How does an antibody grip a surface crowded with carboxylates? This site on accessory gene regulator A from Lactobacillus mixes aspartates and glutamates with amides and aromatic rings, and any polar group buried on binding needs a partner to replace the water it loses.

Target: MKYTVIICDDDLAQASILALKLGIAAMMQPDEVKLEIGTIAQNADKVLNYLHDHPLDGGIYFLDIELSDNQDDTNGVDLAEKIKQLDSRVQIVFVTAYNEYMELTYQRRIGSIDYINKNNPDLQQRLNETVRDAVDNLSKANFSKKMTLSYRLGRIIRNVNIYYISTTRAPHNA

Starting antibody Fv: VH: EVKLVESGGGLVKPGGSLKLSCTASGISINKYRMSWVRQIPEKRLEWVASIFPTGRTTYPDSVKGRFTISRDNVRNILYLQMSSLRSEDTALYYCARRGKRHYWGQGTLVTVSS VL: DIVMTQAAFSNPVTLGTSASISCRSTKSLIDIDGVNYLYWYLQKPGQSPQLLIYQGSNRASGVPDRFSSSGSGTDFTLRISRVEAEDVGVYYCAQGLNGLETFGGGTKLEIK

Folding the sequences together gives this model.
Amino acid sequence: MKYTVIICDDDLAQASILALKLGIAAMMQPDEVKLEIGTIAQNADKVLNYLHDHPLDGGIYFLDIELSDNQDDTNGVDLAEKIKQLDSRVQIVFVTAYNEYMELTYQRRIGSIDYINKNNPDLQQRLNETVRDAVDNLSKANFSKKMTLSYRLGRIIRNVNIYYISTTRAPHNA
Amino acid sequence: EVKLVESGGGLVKPGGSLKLSCTASGISINKYRMSWVRQIPEKRLEWVASIFPTGRTTYPDSVKGRFTISRDNVRNILYLQMSSLRSEDTALYYCARRGKRHYWGQGTLVTVSS
Amino acid sequence: DIVMTQAAFSNPVTLGTSASISCRSTKSLIDIDGVNYLYWYLQKPGQSPQLLIYQGSNRASGVPDRFSSSGSGTDFTLRISRVEAEDVGVYYCAQGLNGLETFGGGTKLEIK
């Protein structure tokens, strides 16, 4: 089963490192699971243009939040909202240094499956878990309402704990 | 090109009030964490307020209850309302965009003296 | 109530040599997410502060690779290899734990 991965980060070196780590995470999956990089985008417009040309039904999106300044100031949360309008089975993962935006993702009802600080020394392990979760979500032809709800609640609780930490600690950012 | 320009500083008596403004261009301030940071004349830096994209605000205990950060997203202006001012609030006040890219203004001087 | 401590002056350095600036915190800056919430700033004469290092050892955009930060939870060192005249200024360490920001007193870098 092939799954399309989209990476958006305005820093190409960090995007390339993430792509390598996602290759490792893919090898931790069953052999029938294949991840394919659809695009590595430096800005939101490149992601949206890719989806216009290559519509997806269940892409896995790894988004930084603070993207390069553009004329409309589109950040990764804005991008996630737009992606949800184009991909009905979207799997959104935020990978960013800035924990302060986690509250915004809940206010905007993004429903991301994870929010990961890219400077976490356990980044590879978090990516392994998140890729597994994304693939599991996409492989289920018929979600068990009970099992899916329980899984999402556990993820939400973990992300909420990080959110409360980030809002009490992250006024200082670069 | 991002520019932050502070204004509204001046001389005020202890117990008085003052409202600082920061006019921003080149970014939409509601998209970023925005902060006020002051520099005390002895060169010490002190963070005094932040406002997040959600509108949540944070303050250190030294100014909590006396200072209020707010913004006008239409005019793209950040504010710091200061009340019950004390001599130790005398400082150069910077407006700053935080996060991945920092932008700081030139600062506006507040002097609290009888 | 985290205190960040720095010496007010570094030893003067010769251009082209290395400088080190130390910082200590009263508590570990490593939080449960494993991230080290340590930051370094430079304030050049007559300028606003500028970010050099964020979240432990990560260089901010546009900062040369001759700047590096090392250390662990409570003891930190900013190293500047091949010091240039433009590196003159005051260096501040800062912590960002628990929704607060606390700066050290600053260390002035001097050139011989």

All structures and binding effects here come from computation, not experiment. Antibody residues are marked HC (heavy chain) or LC (light chain) and numbered sequentially along each chain; unmarked residues are the target's. Each variant is compared with the parent, the best design so far.

## Variant 1

Problem: LC Gly99, in CDR-L3, only grazes the stretch from Thr168 to Pro171. What does LC G99N do?

Solution: The predicted effect is neutral, and the parent stays. LC Asn99 finds no lasting partner. The antibody shifts, bringing HC Pro53 against Leu104 but breaking the salt bridge from HC Arg33 to Glu100, changes that may offset each other.

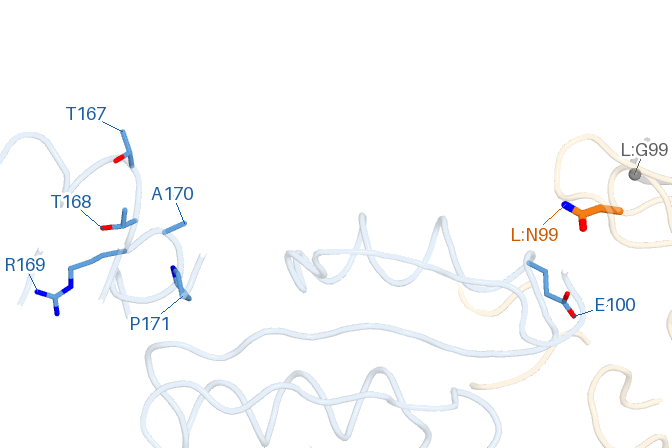
LC G99N near Thr168 to Pro171, with the old side chain gray, the new one orange and target residues blue. These views use one predicted model apiece and draw its polar contacts as dashes; the discussion ignores those that don't recur across predictions.

## Variant 2

Problem: HC Ser28, in CDR-H1, hydrogen-bonds to Asp73 through both side chain and backbone. How does HC S28T + LC G99N fare?

Solution: It ranks higher and becomes the parent. HC Thr28 keeps the side-chain bond, and in a shifted pose HC Tyr103 bonds to the Asp69 backbone and LC Gln55 to Asn117. Since LC G99N alone is neutral, threonine probably makes the difference, perhaps by steadying the loop with its branched side chain.

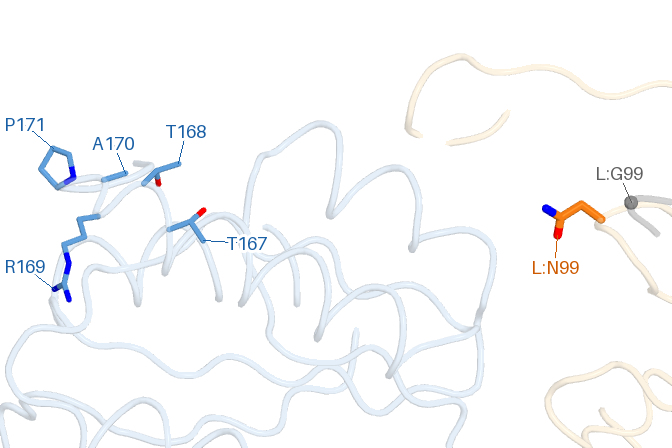
LC G99N beside the target's Thr167 to Pro171.

## Variant 3

Problem: In CDR-H1, HC Lys31 pairs with Asp78 and bonds to Asp73 and Tyr101, while HC Tyr32 rests on Glu66. What if the charges are rearranged by HC K31E + Y32K?

Solution: The predicted loss is large, and no reliable pose emerges. A carboxylate facing Asp78 is a plausible cause, though this variant cannot separate the swaps.

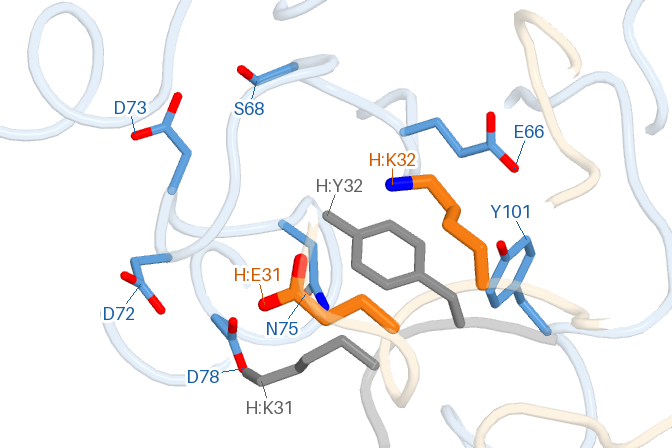
HC K31E + Y32K near Glu66, Asp73, Asp78 and Tyr101.

## Variant 4

Problem: HC Ile27 brushes Asn70, HC Lys31 pairs with Asp78, and HC Arg97, in CDR-H3, pairs with Glu66. What follows from HC I27D + K31H + R97H?

Solution: This variant ranks far lower, and its placement is too uncertain to read contacts from. Histidine is short and mostly neutral, so it probably cannot sustain either salt bridge, and the aspartate adds negative charge near an acidic surface.

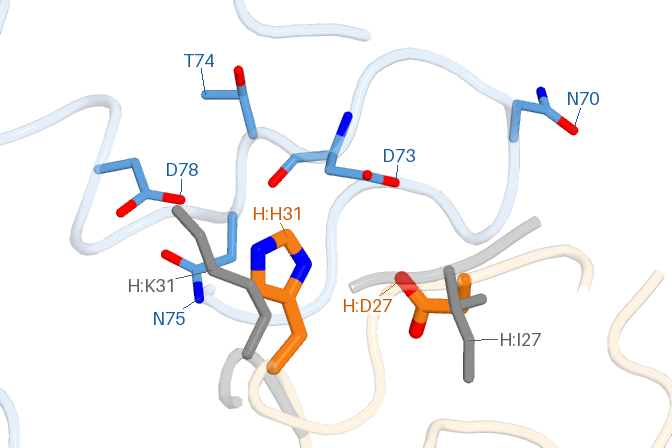
HC I27D + K31H near Asn70, Asp73 and Asp78.

## Variant 5

Problem: HC Tyr32 lies against Glu66, and LC Val35, in CDR-L1, against Asn117. Where does HC Y32H + LC V35L rank?

Solution: Far below the parent. HC His32 bonds to Asp73 and LC Leu35 reaches both Asn117 and Asn119, but CDR-H3 loses its hold on Asp69 and LC Gln55 its bond to Asn117. The new contacts may come at the expense of neighboring ones.

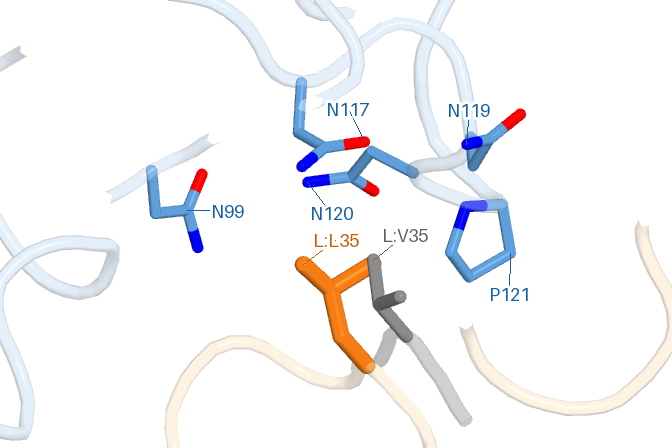
LC V35L near Asn117 and Asn119.

## Variant 6

Problem: In CDR-H3, HC Gly99 skims Glu66, Tyr98 and Glu100. HC Lys100 forms a salt bridge with Asp10 and lies against Glu66 and Tyr98. What does HC G99L + K100H bring?

Solution: It is predicted to destabilize the complex greatly. HC Leu99 meets Glu66, Tyr98 and Tyr101, while HC His100 holds only Tyr98. HC Arg101 takes over Asp10 but leaves Asp69. Added packing seems a poor substitute for a long cation among these acids.

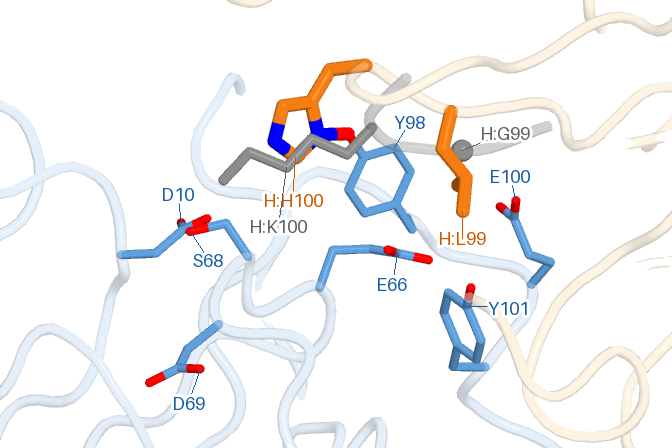
HC G99L + K100H near Asp10, Glu66 and Tyr98.

## Variant 7

Problem: LC Gln55, in CDR-L2, hydrogen-bonds to Asn117, Asn119 and the Ala97 backbone. LC Q55E keeps the shape and adds a charge. What is the effect?

Solution: The predicted effect is strongly negative. LC Glu55 keeps both asparagines but loses Ala97. The likely reason is that an amide can donate a hydrogen bond to a backbone carbonyl, whereas a carboxylate cannot.

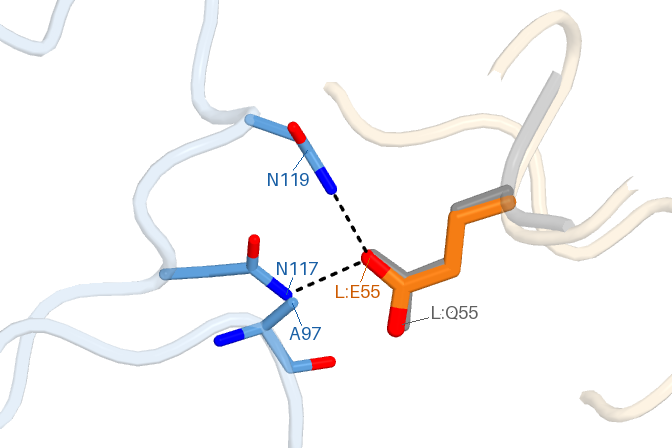
LC Q55E near Ala97, Asn117 and Asn119, with the old binder laid onto the new pose.

## Variant 8

Problem: HC Gly99 makes only glancing contact, and LC Ile32, in CDR-L1, has no regular partner. How do the aromatic rings of HC G99Y + LC I32W fare?

Solution: The pair is predicted to be harmful. HC Tyr99 lies against Glu66 and Tyr98, and LC Trp32 grazes Asn99 and Met102. The antibody moves, and CDR-H3 again releases Asp69, as with leucine at HC 99. That position may have little room.

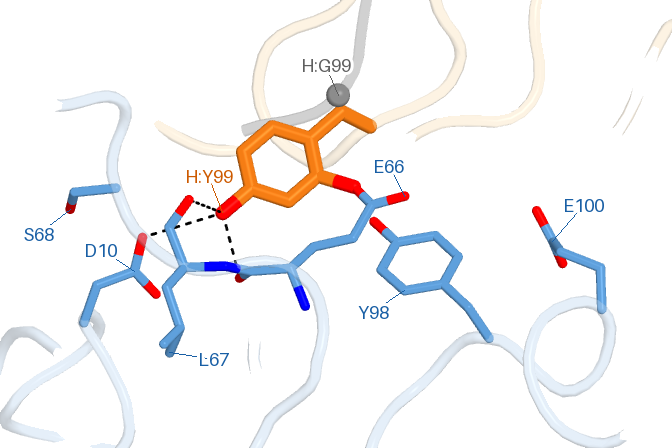
HC G99Y near Glu66, Tyr98 and Glu100.

## Variant 9

Problem: HC Tyr32 rests on Glu66, and HC Arg33 lightly touches Glu100. What happens when both shrink in HC Y32V + R33N?

Solution: A large predicted loss follows, even though HC Lys100 gains salt bridges to Asp9 and Asp64. Both new residues only brush Tyr101, with HC Asn33 also skimming Glu100. Removing a cation beside Glu100 may matter, but the contacts give no clear explanation.

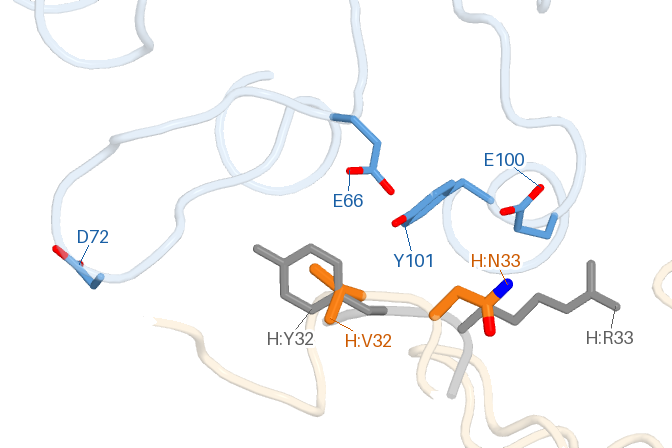
HC Y32V + R33N near Glu66, Glu100 and Tyr101.

## Variant 10

Problem: HC Phe52, in CDR-H2, covers Glu100. In CDR-L1, LC Val35 sits on Asn117 and LC Tyr37 bonds to Asn99. What comes of HC F52L + LC V35A + LC Y37K?

Solution: The variant ranks lower. Each new side chain only grazes its former partner, and the Asn99 bond disappears. A looser fit probably contributes, though no single swap can be blamed.

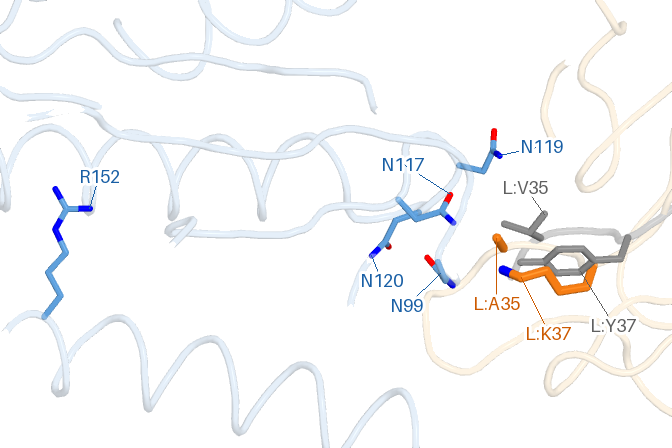
LC V35A + Y37K near Asn99, Asn117 and Asn119.

## Variant 11

Problem: HC Tyr32 still leans on Glu66. What does HC Y32P do on its own?

Solution: Proline is predicted to stabilize the complex, and this becomes the parent. HC Pro32 merely brushes Tyr101, and HC Lys31 loses its backbone bond to that residue, so contacts do not explain the gain. Proline may stiffen CDR-H1 in a useful shape. Evidently the tyrosine is dispensable.

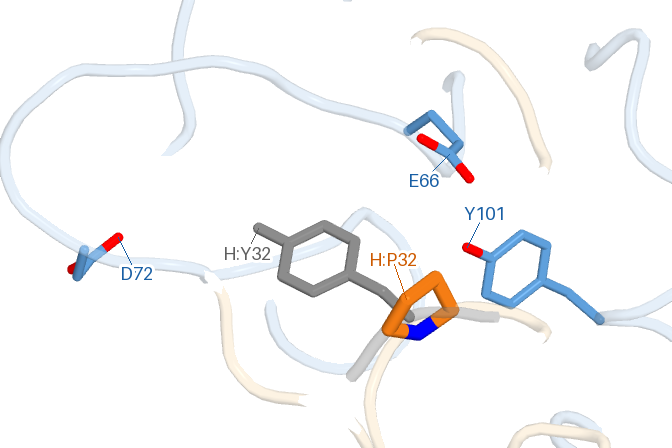
HC Y32P near Glu66, Asp72 and Tyr101.

## Variant 12

Problem: LC Asn98, in CDR-L3, has no lasting contact in this parent. Does LC N98S matter?

Solution: The swap is predicted to be harmless but no help, so the parent stays. LC Ser98 also lacks a partner, which probably explains the indifference.

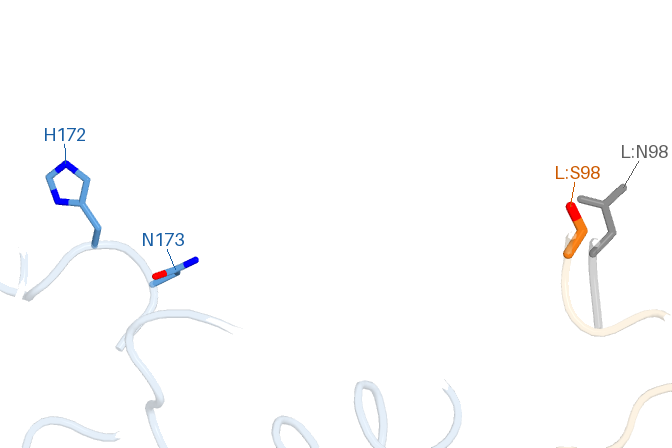
LC N98S near His172 and Asn173.

## Variant 13

Problem: HC Lys31 pairs with Asp78 but also sits near the positive Arg108. How does HC K31E alone rank?

Solution: It ranks lower. HC Glu31 gains a salt bridge to Arg108 and a hydrogen bond to Asn75, but now faces the like charge of Asp78. The pose shifts, and HC Arg97 loses Glu66. Satisfying the acids here seems to matter more than satisfying the arginine.

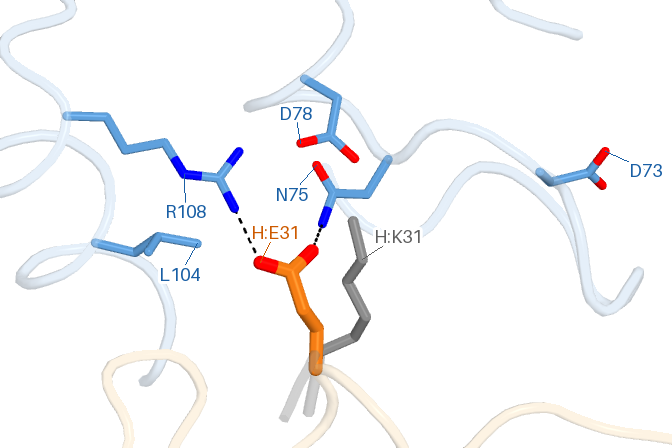
HC K31E near Asn75, Asp78 and Arg108.

## Variant 14

Problem: LC Ile32 and LC Leu100 have no regular partners, and the framework residue LC Tyr54 skims Ala97 and Asn119. What results from LC I32K + Y54D + L100R?

Solution: A predicted gain, and the swaps are kept. LC Asp54 hydrogen-bonds to Tyr98, and in the adjusted pose the HC Lys100 backbone bonds to Tyr98 while HC Arg101 pairs with Asp10. Neither new cation makes steady contact, though both may attract the acidic surface from a distance. The credit cannot be divided.

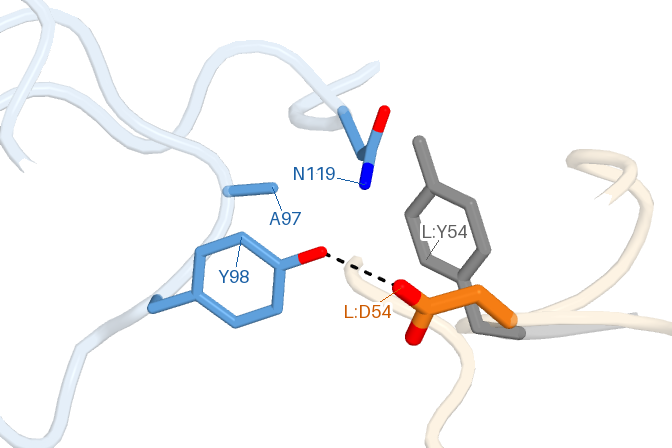
LC Y54D near Ala97, Tyr98 and Asn119.

## What this target wants

The best design is variant 14, carrying HC S28T + Y32P and LC I32K + Y54D + G99N + L100R. It ranks far higher than the start, with a confidently predicted interface.

Final sequence: VH: EVKLVESGGGLVKPGGSLKLSCTASGITINKPRMSWVRQIPEKRLEWVASIFPTGRTTYPDSVKGRFTISRDNVRNILYLQMSSLRSEDTALYYCARRGKRHYWGQGTLVTVSS VL: DIVMTQAAFSNPVTLGTSASISCRSTKSLIDKDGVNYLYWYLQKPGQSPQLLIDQGSNRASGVPDRFSSSGSGTDFTLRISRVEAEDVGVYYCAQGLNNRETFGGGTKLEIK

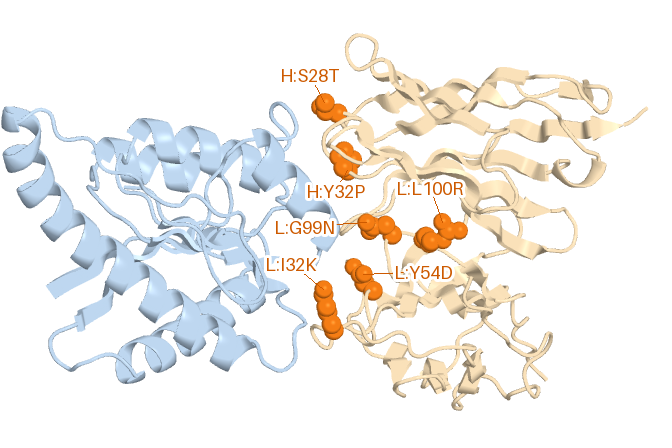
The final complex, with the target pale blue, the binder pale orange and changed side chains as orange spheres.

The predictions favor long cations facing the target's acids: HC Lys31 at Asp78, HC Arg33 at Glu100, HC Arg56 at Glu103, HC Arg97 at Glu66, HC Lys100 at Asp10 and Asp64, and HC Arg101 at Asp10. Packing comes from HC Phe52, Pro53 and Thr54 along the helix from Glu100 to Gln107, and from HC Thr28 at Asp73. Proline suits HC 32 despite touching little.

On the light chain, the predictions favor matched hydrogen bonds: LC Tyr37 to Asn99, LC Asp54 to Tyr98, and the LC Gln55 amide to Ala97 and Asn119, with LC Val35 resting on Asn117. An acid can therefore fit where it has a suitable partner, but glutamate at HC 31 or LC 55 is disfavored. With less certainty, because these swaps come in combinations, the predictions also argue against histidine in place of the salt-bridging cations, bulk at HC 99, and resizing LC Val35.